# Reading a minibinder's interface with a Deinococcus glycoside hydrolase

The starting design is an 82-residue minibinder that lays two helices against a loop-rich surface of its target, a glycoside hydrolase from Deinococcus.

Target sequence: MSRFPVLLGLGLTATLLSSASQAGGGHVPVTSNPARPAAARPTTATPTPASAATFRNPVLDENFPDPGILRVGKVYHAYSTNGGGANVPHAVSRDLVHWEVTGDAMPVLPPWAIGGRTWAPEVTQIGGGFALYFTALDEASGRQCIGVATAASPAGPFRDASRKPLVCQNGEGGSIDASPFKDADGKRYLLWKNDGNCCSQPTNLYLQPLSADGLKLTGKASALIQNFQLWEGNVIEAPTLYRAGGVYYLLYSAGPYDSDLYAVGYATAPRVTGPYKKAPENPILVSKGAVAGPGHQTVVTDGAGKTWLAYHAWTAPLTSDAVGGYRSLRLDPVTFAGGTVKVAGPTLTPQRAPTP

Starting design: MSPEERDFRMLELTLMTKILAYLGDEIIQAYEDLVSFIKNNDMGSGKNAKKADKMIDNLIKMIKDHANRSKELEQAIEDFLS

Computed backbone of the complex, before any changes:
């Protein structure tokens, strides 16, 4: 039964309104802030012993949103959402706390993708090469969708010869935030989020098997969790899957990314496919002091096997690109024990550095 | 509860309170979108009338969800104080 004759005759109830902000899946700025020039600093020849060294956040104080990190040998490679004219900005570090931005890991987009909206890249090593999973604007559908590209080097250049995205859930608002996972048995999976928050639909995190070469989805997708906890608002996104002690830890971010409301939580499962149970103590990483909206986390291990959470955050009060903010790369310790995740952060004070 | 644990719990409650306010702003935006759609489209059209009915259904669902989430915040505050 249509309400429209009633609505036109009686009108909608007038409500006193203030300006509203809109939650959305478009969490990537269309432009990046220019990097600040840094004063030249002489390098001393004698390093401090690694176990005594300290650092402060941010570990990369320029726009580097939605970070993904991969260790290859003794070198860490980081990738971010587009910025500074690069589709996939790339940085390197030997210690997780000193980073050098090197250029664009994917200078040529596939034919299906429109430039300027390349989001949340993550890279994994497969055989003698590398696979990059990325979000981009699919010209055919007008949605953000996930592609896969390959390279011989973790610095790229990554290339996608495909004519179509790897996954594109057009009926659920699109697909974003791809995160590859290799299980203890060697089987590969891709996690991602449907982009339903653009469209007043629920957001789910999905898991699907990948072929051994990482270039095709196989089997069936599983919906792992959906937004419902209060701190999550209307959005869950940015999955990171980590396995320790026989437990699958699904870390994720939630809330509006361009605010101090963005935060990190987790869920656990006994199997890679679930069932996942959200932690009652969520969220586990939230805004504190000048660190605003920490999230889009990834897990990385140092040379001693200690686990670290890499994430981005704004510096308060500048929590959007529109007001001149940028999202810097941050690093804090994370532990996984007995089904519990704990993050020692966000920090701005001197911290013991990772072991290279 | 240690002072550090209490302080972190206070940050969580602050976030939950701000999220509830943010969801209220989303309701306002959805109402403004409905009003704008009605103003700018012919409601005598069956297609436009069906779209507006869906927008009304969504707005009502958002209001009901907000009421439920308000109860979650109340419970979280009570748990912290107990």
């Amino acid at each position: 039964m249509s309400r429209f004759p009633v609505l036109l005759g009686l009108g909608l109830t007038a409500t006193l309104l203030s300006s509203a902000s809109q939650a959305g899946g478009g969490h990537v700025p269309v432009t990046s802030n220019p990097a600040r020039p840094a004063a030249a600093r002489p390098t001393t020849a004698t390093p401090t012993p690694a176990s005594a060294a300290t650092f402060r956040n941010p570990v990369l104080d320029e726009n580097f949103p939605d970070p993904g990190i991969l260790r290859v040998g003794k070198v860490y490679h980081a990738y971010s959402t587009n910025g500074g004219g690069a589709n996939v900005p790339h940085a390197v570090s030997r210690d997780l706390v000193h980073w050098e931005v090197t250029g664009d890991a994917m200078p040529v987009l596939p034919p299906w993708a429109i430039g300027g909206r390349t989001w949340a890249p993550e890279v994994t090593q497969i055989g003698g090469g590398f696979a990059l999973y990325f979000t981009a604007l699919d010209e055919a559908s007008g949605r953000q969708c996930i592609g896969v590209a390959t390279a011989a080097s973790p610095a790229g250049p990554f290339r996608d010869a495909s004519r179509k995205p790897l996954v594109c859930q057009n009926g659920e608002g699109g697909s974003i935030d791809a995160s590859p996972f290799k299980d203890a048995d060697g089987k590969r999976y891709l996690l991602w989020k449907n982009d339903g928050n653009c469209c007043s639909q629920p957001t789910n995190l999905y898991l699907q098997p990948l072929s051994a070469d990482g270039l095709k989805l196989t089997g069936k997708a599983s919906a792992l969790i959906q937004n419902f906890q209060l701190w999550e608002g209307n959005v869950i996104e940015a999955p990171t899957l980590y396995r320790a002690g026989g437990v699958y830890y699904l870390l994720y971010s939630a809330g509006p990314y361009d605010s101090d409301l963005y935060a990190v939580g987790y869920a656990t499962a006994p199997r890679v496919t679930g069932p996942y149970k959200k932690a009652p103590e969520n969220p586990i990483l939230v805004s504190k002091g000048a660190v605003a909206g920490p999230g889009h986390q990834t897990v990385v291990t140092d040379g001693a096997g200690k686990t670290w959470l890499a994430y981005h955050a704004w510096t308060a009060p500048l929590t959007s690109d529109a007001v001149g903010g940028y999202r810097s790369l941050r690093l804090d310790p994370v532990t996984f024990a007995g089904g519990t995740v704990k993050v020692a952060g966000p920090t701005l004070t001197p911290q013991r550095a990772p072991t290279p | 509860m240690s002072p550090e644990e209490r302080d972190f719990r206070m940050l969580e409650l602050t976030l939950m309170t701000k999220i509830l306010a943010y969801l209220g702003d989303e309701i306002i935006q959805a109402y403004e979108d409905l009003v704008s759609f009605i103003k700018n489209n012919d409601m005598g059209s069956g297609k436009n009338a069906k779209k507006a009915d869906k927008m009304i259904d969504n707005l009502i669902k958002m209001i009901k969800d907000h009421a439920n989430r308000s109860k979650e915040l109340e419970q979280a505050i009570e748990d912290f104080l107990s």

Along the binder's first helix, Phe8, Leu11, Leu15, Met16, Ile19 and Tyr22 cover a largely hydrophobic patch that includes target Leu230, Trp231, Pro256, Leu261, Ile284 and Val286. Binder Lys18 forms a salt bridge with target Asp260. From the second helix, Arg69 and Glu72 hydrogen-bond to the backbone around target Leu230, while the middle of the binder meets the target's N-terminus.

Every structure and outcome here is computed, with nothing measured in a lab. Each variant is made from the best design so far, which we call the template.

## I19M

Is the interaction with the target likely to be reinforced by I19M? Yes, the prediction is that it is reinforced.

On the first helix, Ile19 rests against target Leu230, Trp231 and Leu261. Methionine gives up Trp231 but adds Gly233 and Pro256, so its longer, flexible chain may fit this surface better. Nearby, binder Leu15 trades target Leu261 for Trp231, and binder Leu20 reaches target Leu230. This variant becomes the template.

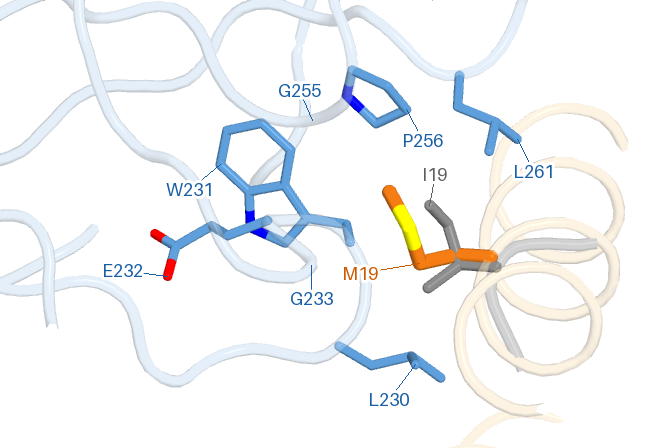
I19M beside target Leu230, Trp231, Gly233, Pro256 and Leu261, with the old side chain gray, the new one orange and target residues blue. These views use one predicted model apiece and draw its polar contacts as dashes; the discussion ignores those that don't recur across predictions.

## L15W

Is L15W likely to strengthen binding? No, predicted binding is far weaker.

Leu15, on the first helix, nestles against target Trp231 and Val286. With tryptophan there, the binder cannot be placed reliably, so we have no new contacts to read. The large ring plausibly needs more room than the site offers. Leu15 stays.

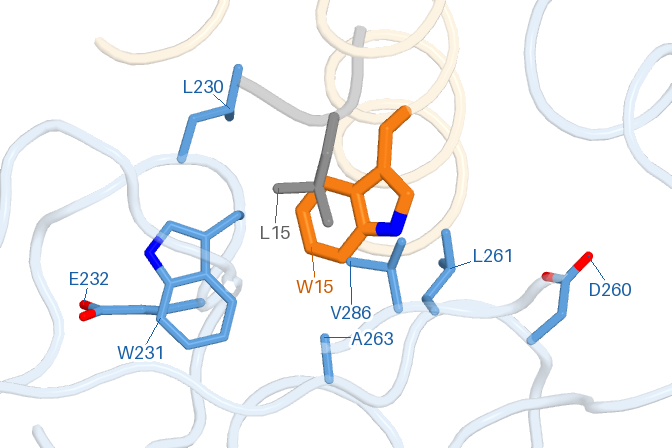
L15W with target Trp231, Leu261 and Val286.

## M19Q

Does M19Q impair binding? Yes, it is predicted to do so severely.

Met19 lies among target Leu230, Gly233, Pro256 and Leu261, whereas the glutamine variant yields no trustworthy pose. Glutamine is close to methionine in length, which suggests that the trouble is a polar amide in nonpolar surroundings. The template keeps Met19.

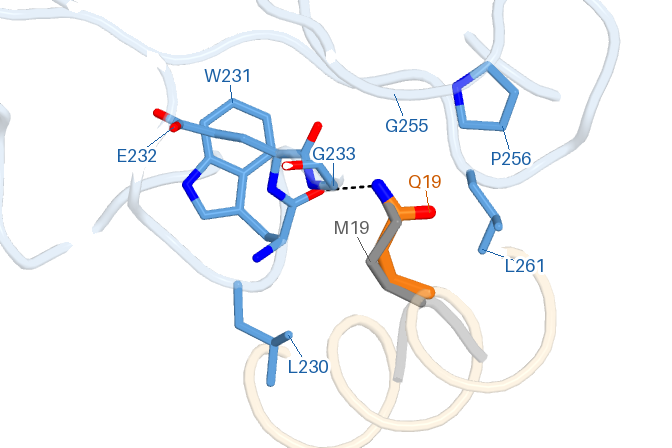
M19Q among target Leu230, Gly233, Pro256 and Leu261.

## Y22K

How does Y22K compare with the template? It is expected to perform about equally.

Tyr22, on the first helix, leans on target Pro256 and Leu261, and lysine does too, presumably through its hydrocarbon stem. Binder Leu15 regains target Leu261, and binder Asp53 adds a backbone hydrogen bond with target Arg3, without net benefit. Tyr22 is retained.

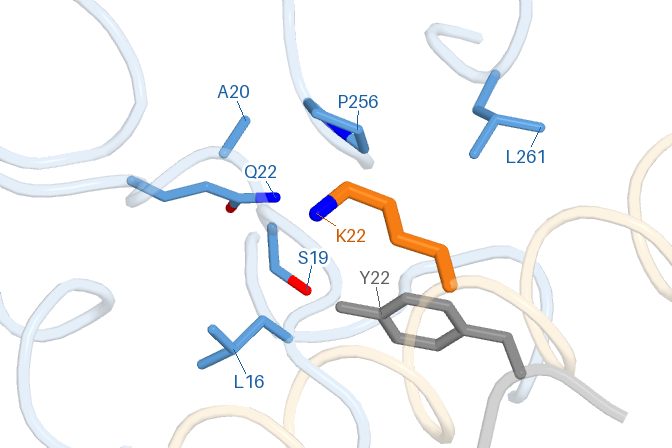
Y22K next to target Pro256 and Leu261.

## R9K

Does R9K leave binding better or worse? Neither, as modelled binding is about equal.

Arg9, on the first helix, only grazes target Glu281. Lysine keeps the charge but makes no lasting contact, and there seems to be little to lose. The template is unchanged.

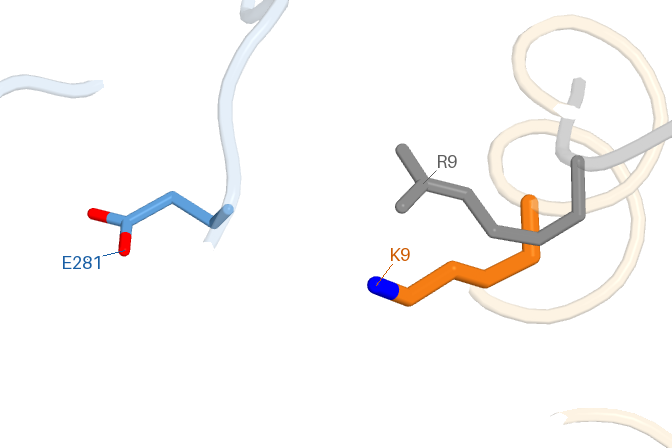
R9K with target Glu281.

## D25E

Is D25E a gain, a loss or a wash? The computed result is a wash.

Neither aspartate nor the longer glutamate engages the target steadily from this first-helix position, which probably explains the indifference. Asp25 remains.

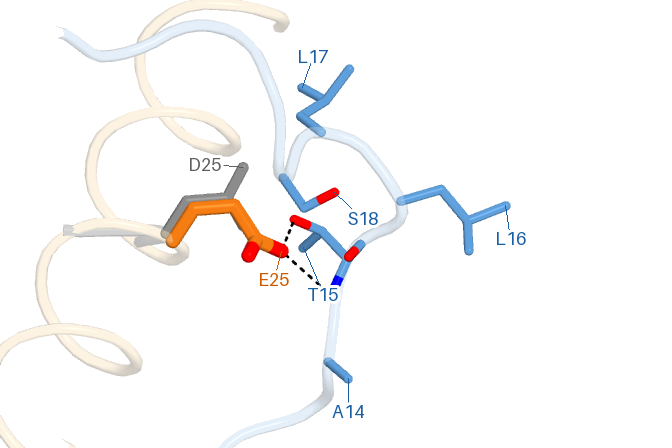
D25E with the target stretch from Ala14 to Ser18.

## N68R

Should we expect N68R to reinforce the interaction? Yes, the predicted interaction is stronger.

Asn68, on the second helix, has no stable partner on the target. Arginine lies against target Phe228 and hydrogen-bonds to its backbone, while binder Arg69 settles against target Gly233. A long side chain tipped with hydrogen-bond donors appears well suited to reaching this loop. Arg68 joins Met19 in the template.

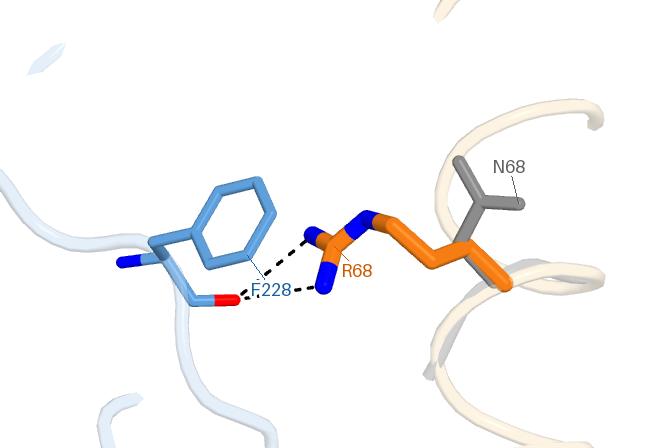
N68R beside target Phe228.

## E72I

Is E72I likely to tighten binding? No, it is predicted to weaken it.

Glu72, on the second helix, contacts target Gln229 and Leu230 and hydrogen-bonds to the Leu230 backbone. Isoleucine's side chain cannot make that bond and merely brushes Leu230. The binder shifts, its Met19 and Leu20 lose target Leu230, and its Arg68 loses the hydrogen bond to target Phe228. Glu72 may therefore help position both helices, and it stays.

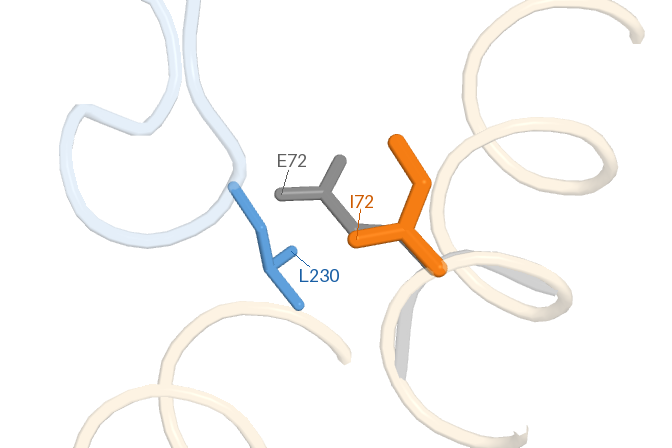
E72I beside target Leu230.

## N58L

Does N58L harm binding? No, predicted binding is left intact.

On the second helix, Asn58 skims target Ser200, and leucine makes fuller contact with it. However, the pose moves and binder Arg69 loses its hydrogen bond to target Gln229, so the effects may cancel. The replacement is not carried forward.

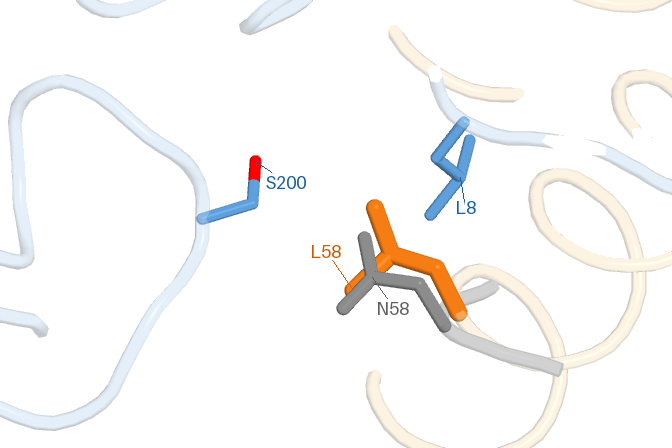
N58L with target Leu8 and Ser200.

## L34F

How does L34F measure up against the template? The two are predicted to be roughly level.

Leu34, on the first helix, makes no consistent target contact, while phenylalanine reaches target Phe4. The contacts do not explain why this brings no advantage. The template keeps Leu34.

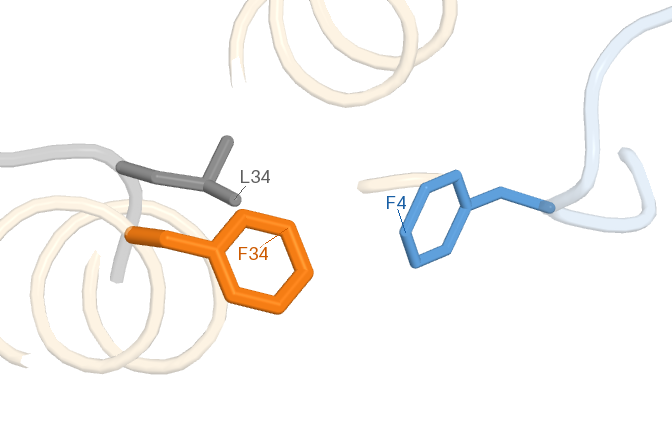
L34F with target Phe4.

## E12Q

Is binding better or worse with E12Q? Better, according to the prediction.

Glu12, on the first helix, simply rests on target Pro283. Glutamine hydrogen-bonds to the backbone of target Glu281 and Pro283. The likely reason is that an amide can donate hydrogen bonds to backbone carbonyls, which a charged carboxylate cannot do. Gln12 enters the template.

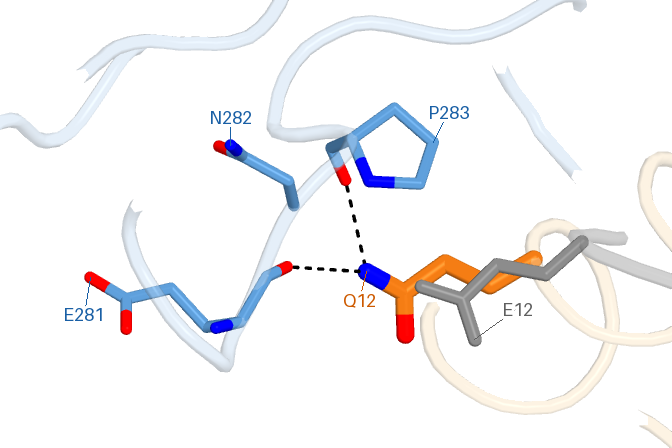
E12Q alongside target Glu281, Asn282 and Pro283.

## L11S

Does L11S bring a gain, a loss or a wash? It is modelled as a wash.

Leu11, on the first helix, covers target Val286 and Lys288, whereas the small serine scarcely reaches Val286 and Ser287. The binder shifts, and its Arg69 loses the hydrogen bond to target Gln229. Why these losses cost so little is unclear from the contacts. Leu11 stays.

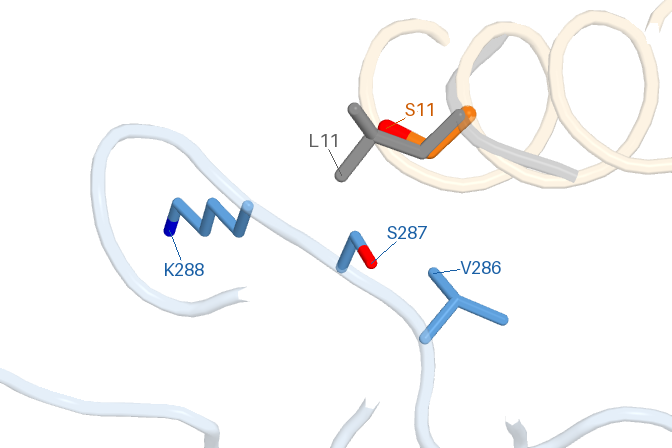
L11S near target Val286, Ser287 and Lys288.

## D7E

Is the interaction likely to be reinforced by D7E? No, it is expected to stay much as it is.

Asp7, early in the first helix, has no steady target partner. Glutamate just reaches target Lys288 in a shifted pose, but the opposite charges form no persistent salt bridge. The template keeps Asp7.

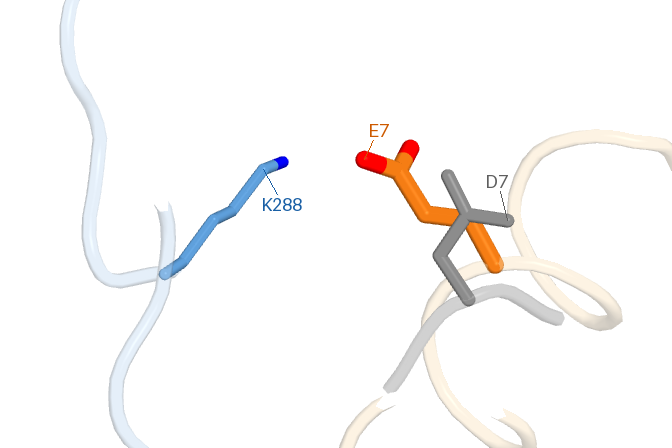
D7E with target Lys288.

## E26Q

Is E26Q likely to strengthen binding? No, the predicted effect is neutral.

Glutamate and glutamine both make only glancing contact with target Asn234 from this first-helix position, so the charge seems unimportant. Binder Asp53 gains a hydrogen bond to target Ser2 without evident benefit. Glu26 remains.

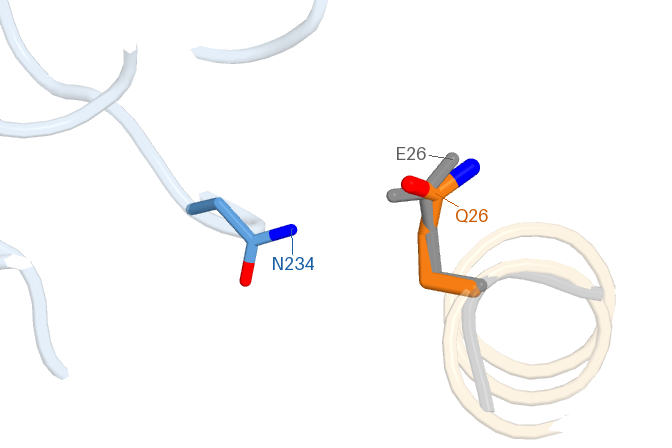
E26Q beside target Asn234.

## The final design and what this target wants

The best design of the series carries E12Q, I19M and N68R. It ranks far above the start in the predictions, and its interface is modelled with confidence.

Final design: MSPEERDFRMLQLTLMTKMLAYLGDEIIQAYEDLVSFIKNNDMGSGKNAKKADKMIDNLIKMIKDHARRSKELEQAIEDFLS

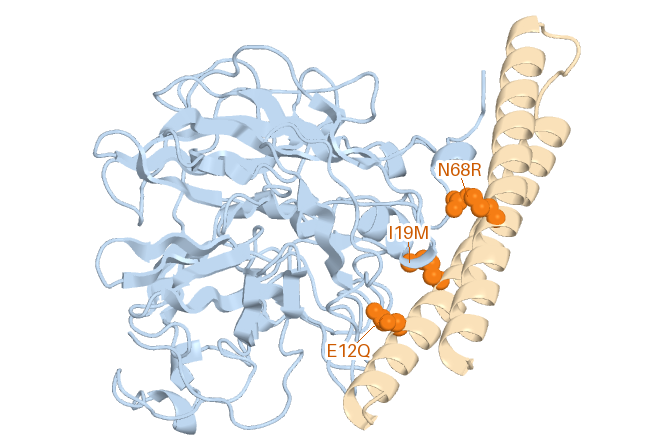
The final complex, with the target pale blue, the binder pale orange and the side chains from E12Q, I19M and N68R as orange spheres.

The predictions favor a nonpolar first-helix face over target Leu230, Trp231, Pro256, Leu261 and Val286. At its center, binder position 15 suits a moderately sized leucine and position 19 a flexible methionine. Binder Phe8, Met16, Leu20, Leu23 and the salt-bridging Lys18 surround them, though their contributions are untested. Positions 11 and 22 tolerate serine and lysine, respectively.

Around this patch, the predictions favor hydrogen bonds to the target's backbone: binder Gln12 to target Glu281 and Pro283, binder Arg68 to target Phe228, and binder Glu72 to target Leu230. Binder Arg69 also bonds to the backbone, although its link to target Gln229 appears dispensable.

Conservative replacements at the fringe and extra contacts with the target's N-terminus bring no clear computed gain. The changes to avoid in the binder, by these predictions, are a bulky ring at position 15, a polar amide at 19 and a nonpolar replacement that removes the hydrogen bond at 72.